A tryptophan on a helix, its broad indole ring offering both a nonpolar face and a hydrogen-bond donor, is the landmark of this site on a rhodanese-like domain-containing protein from Cyanophyceae. Around it lie other aromatic side chains and loops with accessible backbone. The binder is a 64-residue minibinder built largely of strands. Every structure and every effect on binding described here comes from computation, with nothing measured.

Target sequence: MSQYADSSVLVDTQWLANHLNDPNVRIIEVDMSLEPYKNAHIPSAVFWNIFTDLLLPDLKMNWDAQAFEKLMARSGITNDTTVIAYGSYPGTGAWIFWLLKVFGHENARVLNGGYQKWKSEACPLLMRRLTLLMRSPAFKTLHFYAKLYLPITTILTHGL

Starting binder sequence: MKEKIEYYEYDDDGDEDKLVVEDDFDKNELRMTYYSKSGEKKEMIIDKKSGAIINPFPKDLFVR

Predicted complex (target, then binder):
Amino acid sequence: MSQYADSSVLVDTQWLANHLNDPNVRIIEVDMSLEPYKNAHIPSAVFWNIFTDLLLPDLKMNWDAQAFEKLMARSGITNDTTVIAYGSYPGTGAWIFWLLKVFGHENARVLNGGYQKWKSEACPLLMRRLTLLMRSPAFKTLHFYAKLYLPITTILTHGL
Amino acid sequence: MKEKIEYYEYDDDGDEDKLVVEDDFDKNELRMTYYSKSGEKKEMIIDKKSGAIINPFPKDLFVR
Repeated sequence: MSQYADSSVLVDTQWLANHLNDPNVRIIEVDMSLEPYKNAHIPSAVFWNIFTDLLLPDLKMNWDAQAFEKLMARSGITNDTTVIAYGSYPGTGAWIFWLLKVFGHENARVLNGGYQKWKSEACPLLMRRLTLLMRSPAFKTLHFYAKLYLPITTILTHGL
Repeated sequence: MKEKIEYYEYDDDGDEDKLVVEDDFDKNELRMTYYSKSGEKKEMIIDKKSGAIINPFPKDLFVR
């Protein structure tokens, strides 16, 4: 039997525009460099660099749960936080949605229409240099979450 | 068993291109398929076990 992620995990641009000040919503811009973010970004968005934050040097996905927990913590994300990602490349939001689910963070949404739709509708943007504001709620169970979702075969084959 | 998300993103011409993302638990793969209005089709695959990324949409990802 096939399963679909139902359309309730999609949010539209109006929904996100109405939640820019919601402390339980975190927006992540994901790109290959900081320059698009510095030029313009969705208000409250935190920046993730694909190469340094998501990939290993050999350009494979970084599955280190502790590294992911640190990334989430410095982004102000707890287990109860709804996360929406966007970026300059097609499918960025869905990539991060899936990544979050692999690490056990179920509270994720995908921006329908993507960043280009956000911009074409003249939704809010900030045009200033990135300053990371470390306003993080405590991570109470995230690293526990990630450990529970690590592949069993990886654990067993490494003698853990 | 698969989970699937279908949604749209604007391209540079303002057309809505379709994105289909499939999480295939049996193959342990994530497959992202892009369909342009003009009929172009691209697929990116992530092997969940190794973390390898095949045919990344941002081609510059592997040129570094």

At the outset, the binder's first strand runs past the target's N-terminal region and its N112–G114 loop. The middle strands face the helix carrying the tryptophan, W98, and the fifth strand meets the target's M61. Replacements are always in the binder. Each design is made from, and compared with, the reference: the best design so far, initially the starting sequence.

The first design combines E3→R with Y8→F and is predicted to weaken binding greatly. In the reference, E3 only grazes the target's Q3 and K101, while Y8 hydrogen-bonds through its backbone to the target's N112 and G113. The variant cannot be placed reliably on the target, so the charge reversal and the missing hydroxyl cannot be judged separately.

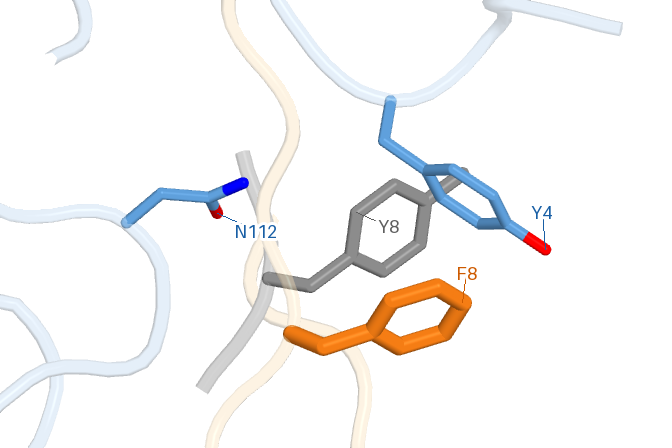
Y8→F beside the target's Y4 and N112, with the old side chain gray, the new one orange and target residues blue. Each close-up shows one of several predicted models, with close polar atoms joined by dashes; the discussion ignores those that don't recur across predictions.

K2→R together with L61→I is predicted to leave binding about the same. Position 2 goes from brushing the target's S2 and Q3 to forming a backbone hydrogen bond with Q3. Loop position 61 loses its faint contact with the target's M32, I50 and F51. Both replacements conserve chemistry at lightly engaged positions, and the reference stays.

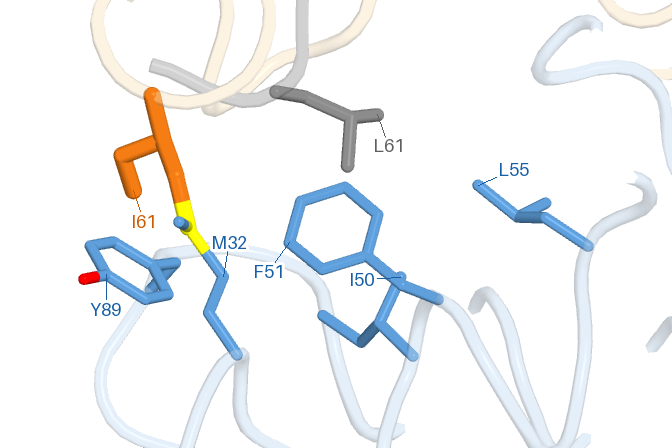
L61→I with the target's M32, I50, F51, L55 and Y89.

On its own, I53→Y is predicted to weaken binding severely. The isoleucine, in the fifth strand, rests against the target's M61; with tyrosine, no dependable complex emerges. A compact aliphatic group suits a methionine neighbor, and the larger, rigid ring with its polar tip probably does not fit.

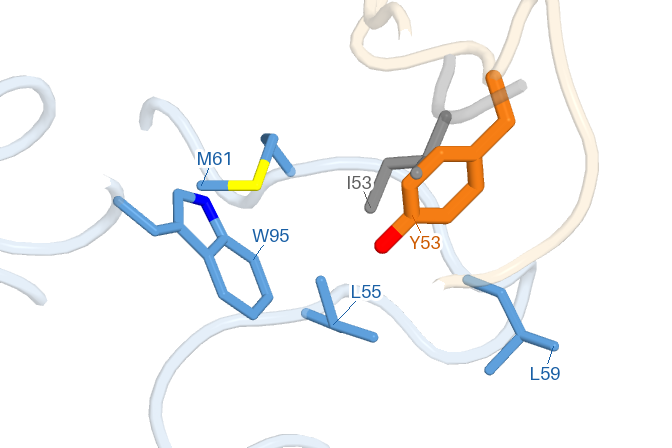
I53→Y overlaid near the target's L55, L59, M61 and W95.

Pairing E3→Q with Y8→M is predicted to weaken binding sharply. The binder's position becomes uncertain, leaving no trustworthy picture of the backbone bonds from position 8 to the target's N112 and G113. Methionine could in principle make those bonds, and glutamine alters a marginal contact, so the old contacts do not explain the result.

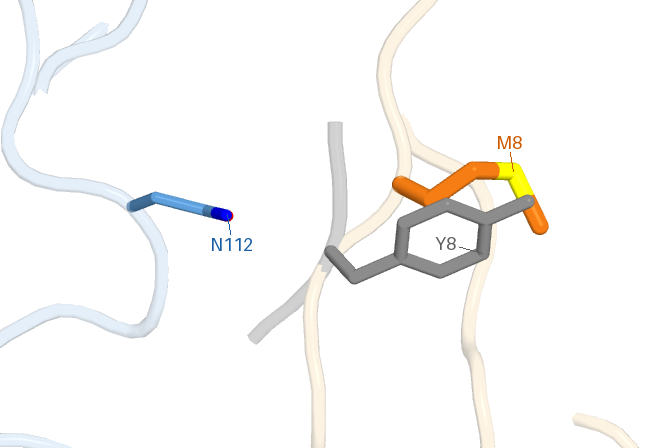
Y8→M next to the target's N112.

A large weakening of binding is predicted for L30→Q with G51→Y. L30, in the third strand, lies against the target's W98, and G51 forms a backbone hydrogen bond with the target's M61. The variant has no well-defined pose. An amide is a poorer nonpolar partner for the indole, and a ring in place of glycine may obstruct the backbone pairing; either could be responsible.

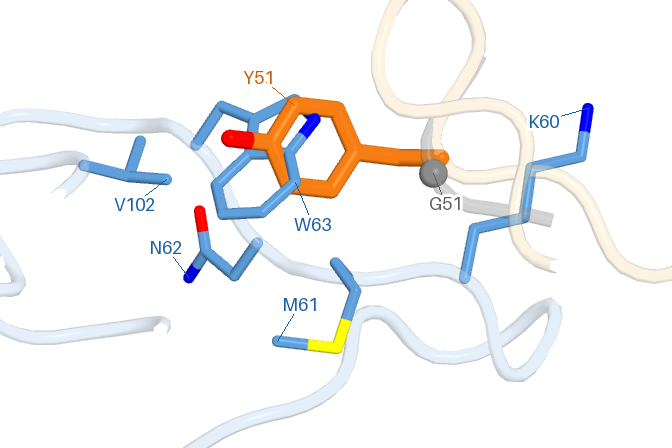
G51→Y overlaid beside the target's K60, M61, N62, W63 and V102.

I5→M and Y8→T together are predicted to weaken binding. Methionine keeps the contact that isoleucine makes with the target's F97, but threonine only skims the target's N112, and the backbone bonds at position 8 disappear. The binder shifts, and its Y10 loses both a backbone bond to the target's G113 and contact with Q116. The loosened first strand is a plausible cause, though neither replacement is isolated.

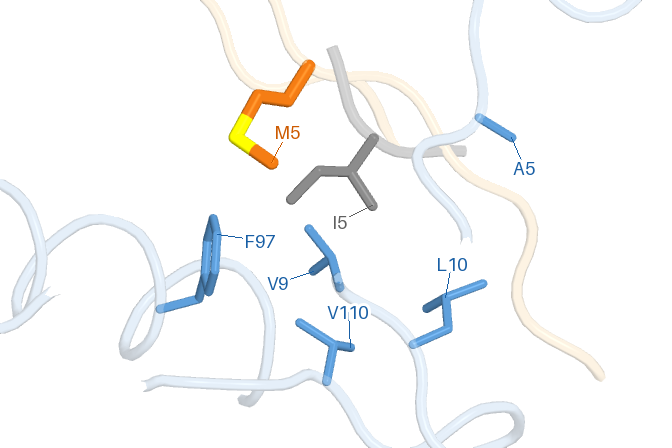
I5→M among the target's A5, V9, L10, F97 and V110.

The design carrying Y34→F and I46→A is predicted to weaken binding. Position 34 still meets the target's P90. In the fourth strand, however, isoleucine spans the target's M61, W95 and W98, whereas alanine reaches only W98, which probably leaves this nonpolar hollow underfilled. The binder moves: its Y7 gains a hydrogen bond to the target's A94 backbone, but its Y10 parts from G113, K117 and S120.

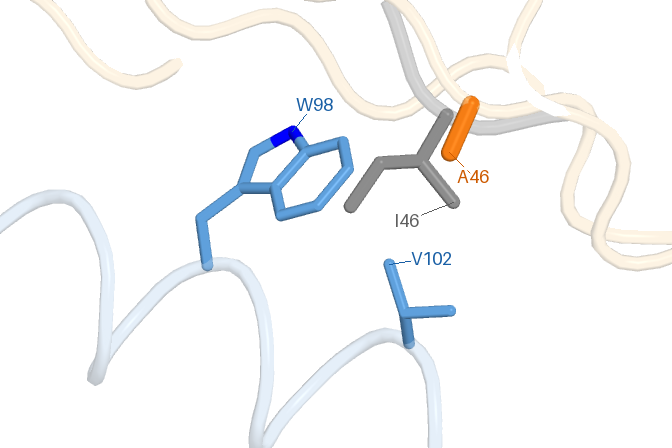
I46→A in overlay, with the target's W98 and V102.

With L30→K and F62→K, the design is predicted to weaken binding drastically. L30 leans on the target's W98, while F62, in the binder's tail, hardly reaches the target's L59. No credible arrangement is found for the variant. As with glutamine, a polar group at position 30 may sit badly beside the indole, but again a second replacement clouds the inference.

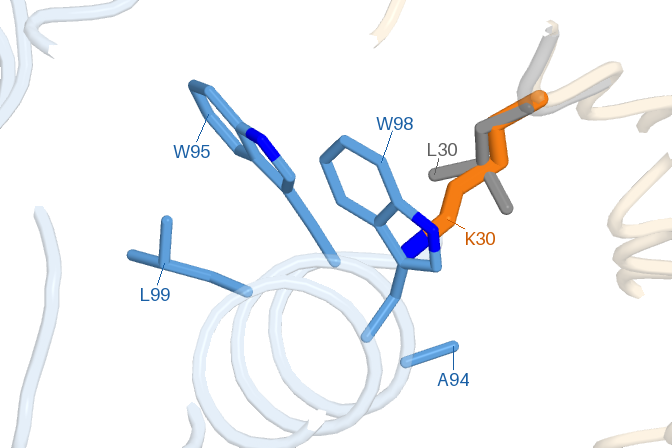
L30→K overlaid among the target's A94, W95, W98 and L99.

The single replacement K48→H is predicted to weaken binding. Histidine preserves this loop residue's backbone bond to the target's W63 and its contact with W98, so the local contacts offer no explanation. Farther away, the binder's R64 gains salt bridges with the target's E29 and D31, while its Y10, I53 and P58 lose the target's S120, M61 and Y89, respectively. New salt bridges need not mean a better interface.

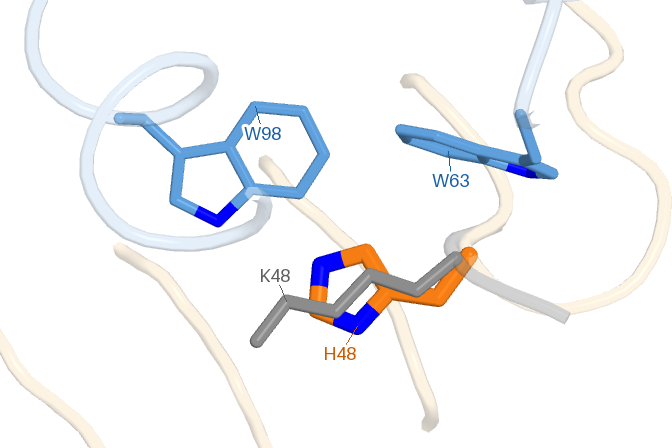
K48→H with the target's W63 and W98.

Y7→F combined with L61→V is predicted to weaken binding greatly. Y7 nestles among the target's L10, A94, V110 and N112, whereas L61 is at the fringe of M32, I50 and F51. The variant finds no settled position. Its more extensive contacts make position 7 the likelier cause, which would imply that the hydroxyl matters, but the pair cannot establish this.

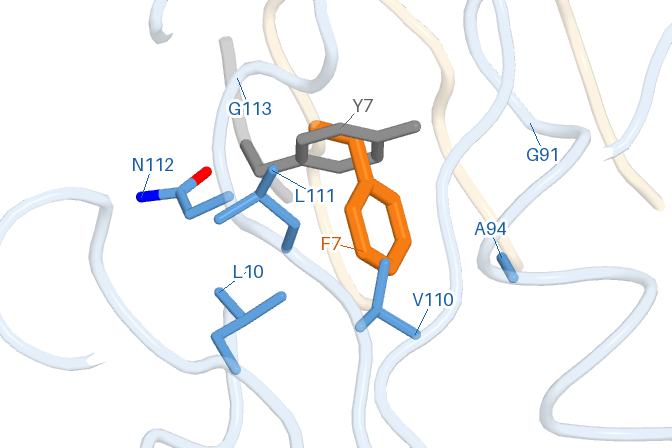
Y7→F surrounded by the target's L10, G91, A94, V110, L111, N112 and G113.

Introducing Y10→S and K49→F is predicted to weaken binding severely. Y10 bonds through its backbone to the target's G113 and lies along Q116, K117 and S120; K49 merely brushes the target's W63. The new complex is too uncertain to interpret. Serine is too small to cover the same helical surface, although the phenylalanine may also contribute.

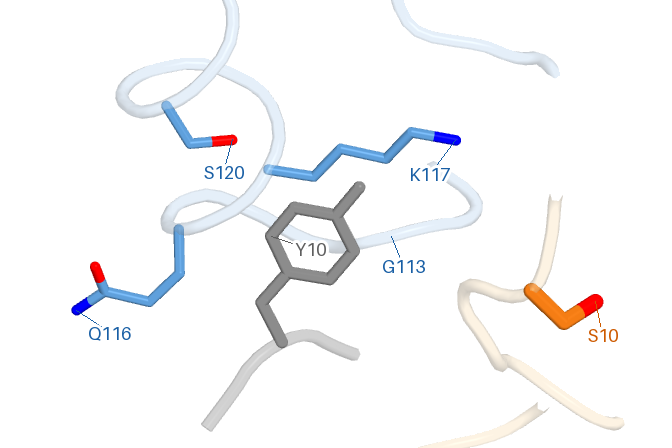
Y10→S overlaid against the target's G113, Q116, K117 and S120.

D23→L is predicted to leave binding essentially unchanged. The aspartate, in the second strand, touches the target's W98 and hydrogen-bonds to it; leucine gives up the bond but contacts both F97 and W98. As the binder shifts, its F25 reaches the target's W98 and K101 and its L30 reaches W95, while its Y7 and Y10 lose some of their hold. Gains and losses appear to cancel, and the reference keeps aspartate.

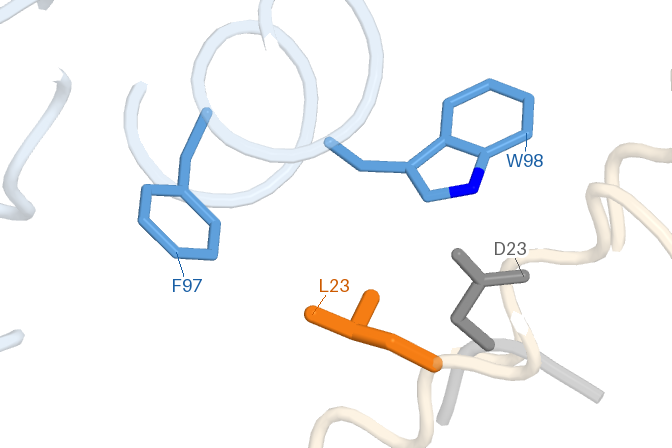
D23→L beside the target's F97 and W98.

V21→L, also in the second strand, is predicted to strengthen binding. Valine contacts the target's A94; leucine, one carbon longer, keeps that contact and extends to W98, probably filling spare room against the helix. In the binder's tail, F57 gains the target's Y89, F62 meets S88, and V63 forms a backbone bond with S88. This design becomes the reference.

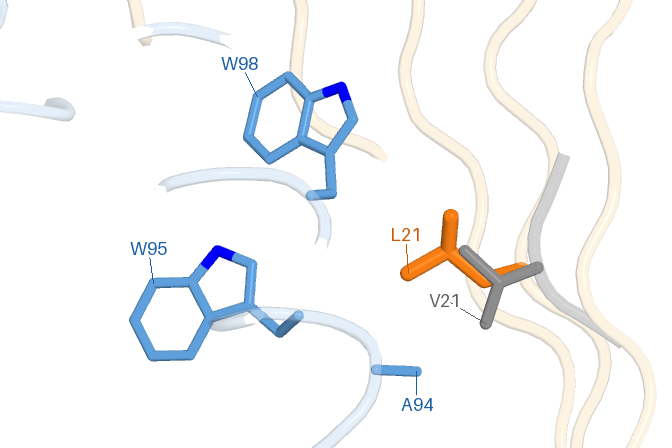
V21→L facing the target's A94, W95 and W98.

K4→T with F57→R is predicted to weaken binding. In the new reference, K4 touches the target's Y4 and makes a backbone bond with A5, while F57 sits among the target's M32, I50, Y89 and W95. Neither new residue keeps a lasting contact, and the binder's I53 loses the target's M61. Arginine seems ill suited to so nonpolar a patch, but the loss at position 4 could matter too.

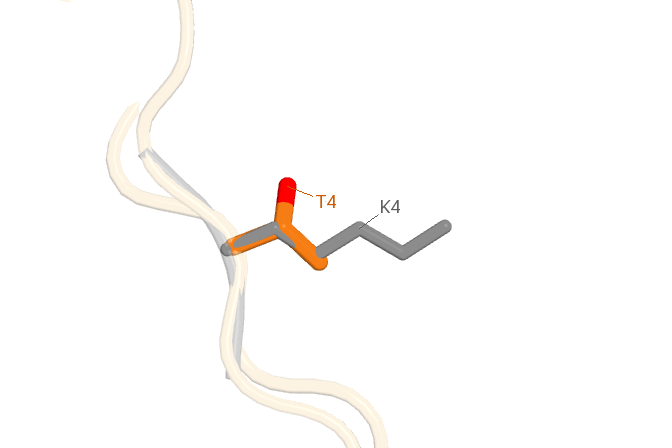
K4→T in overlay, with no target residue near enough to be drawn.

Y8→L alone is predicted to weaken binding. Leucine retains the backbone bonds to the target's N112 and G113, yet along the strand the binder's K4 loses its bond to the target's A5, Y7 loses N112, and E9 loses G113. New contacts from the binder's I5 and Y10 apparently do not compensate. Tyrosine may help to set the strand's position, an inference consistent with the earlier designs carrying phenylalanine, methionine or threonine here.

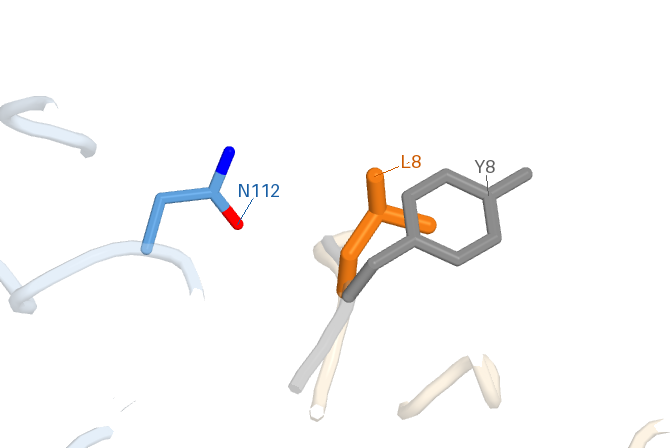
Y8→L next to the target's N112.

Y7→F together with G51→D is predicted to weaken binding sharply. The replacements affect the ring lodged among the target's L10, A94, V110 and N112 and the glycine paired with its M61, and the binder can no longer be located with confidence. Both positions have figured in earlier setbacks, but neither has been changed alone, so the blame remains unassigned.

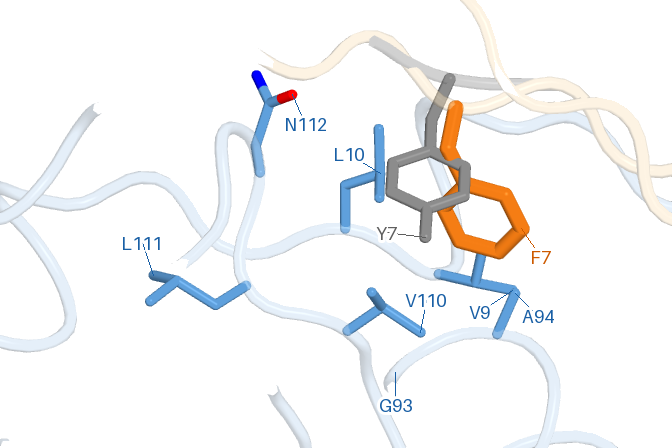
Y7→F among the target's V9, L10, G93, A94, V110, L111 and N112.

The binder replacements M32→I and P58→M are together predicted to strengthen binding. In the third strand, position 32 exchanges the target's G91 for A94 while keeping W95. Position 58 goes from a glancing contact with the target's Y89 to resting on P90. The binder's L21 also reaches the target's F97, though its L19 and L61 lose P90. A closer nonpolar fit may explain the joint gain, and both replacements enter the reference.

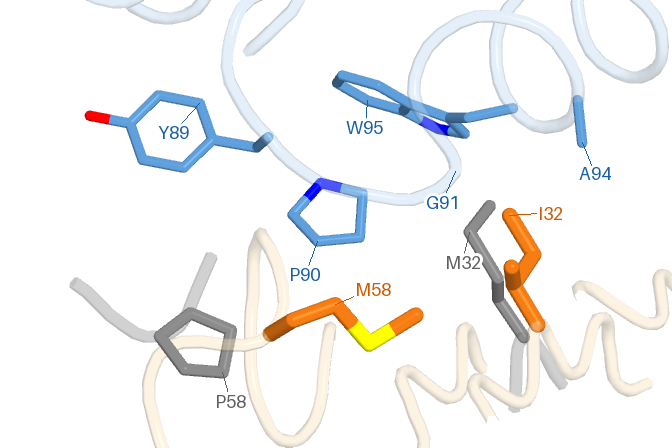
The binder's M32→I and P58→M with the target's Y89, P90, G91, A94 and W95.

For E3→M with M44→I, a large weakening of binding is predicted. Glutamate scarcely meets the target's Q3 and Y4, whereas methionine lies against F97 and K101. In the fourth strand, position 44 gives up the target's W95 and only grazes P90. The binder's L21 and I32 also lose the target's F97 and A94, respectively, suggesting a poorer fit along the helix despite the new contacts at position 3.

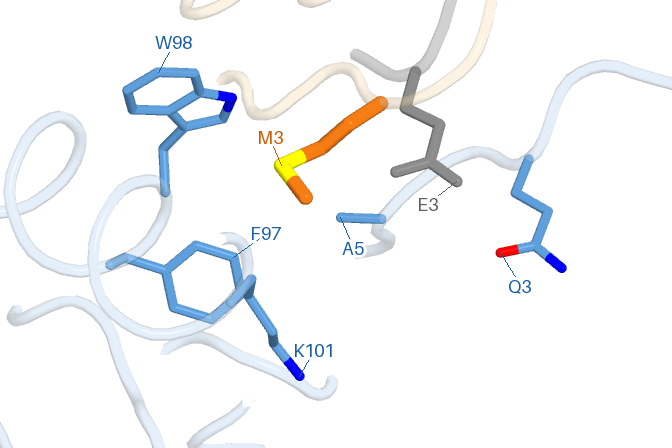
E3→M near the target's Q3, A5, F97, W98 and K101.

E3→M with A52→K is predicted to strengthen binding, and both are retained. Methionine again reaches the target's F97 and K101, plausibly using the ring and the lysine's aliphatic stem as nonpolar surface. Position 52 remains at the edge of the target's K60. The binder's F57 trades the target's I50 for P90, its M58 gains the target's M32 and Y89, and its K48 leaves W98. The contrast with the preceding design points to M44→I as the liability there, although E3→M is never tested alone.

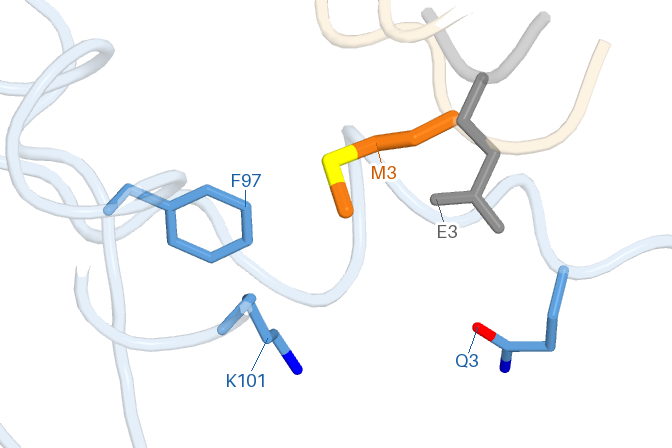
E3→M with the target's Q3, F97 and K101.

This last design is the best overall. It carries E3→M, V21→L, M32→I, A52→K and P58→M, has a confidently modelled interface, and is predicted to bind far more strongly than the starting binder.

Final binder sequence: MKMKIEYYEYDDDGDEDKLVLEDDFDKNELRITYYSKSGEKKEMIIDKKSGKIINPFMKDLFVR

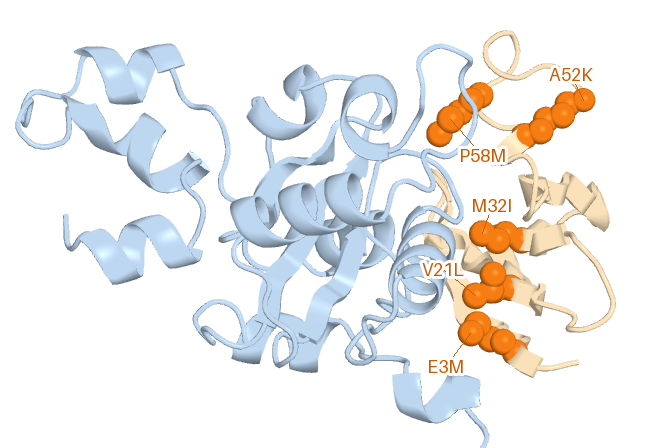
The whole final complex, with the target pale blue, the binder pale orange and the side chains that differ from the start as orange spheres.

The predictions favor well-fitted nonpolar side chains over the target's A94, W95, F97 and W98. In the binder, this means leucine at 21, the clearest single gain, with M3, I5, L30, I32, M44 and I46 around it. Position 23 accepts either a hydrogen-bonding aspartate or leucine. The tail's F57, M58, L61 and F62 add nonpolar cover over the target's loops and F51.

On either side, the predictions favor preserving backbone hydrogen bonds and the residues that present them: the tyrosines at binder positions 7, 8 and 10 along the target's N112 and G113, K48 at the target's W63, and G51, supported by a compact I53, at the target's M61. Tyrosine at 53, leucine at 8 and histidine at 48 are each disfavored on their own. Paired replacements argue, less firmly, against polar or charged groups at 30 and 57, smaller residues at 10 and 46, isoleucine at 44, any side chain at 51, and removal of the hydroxyl at 7.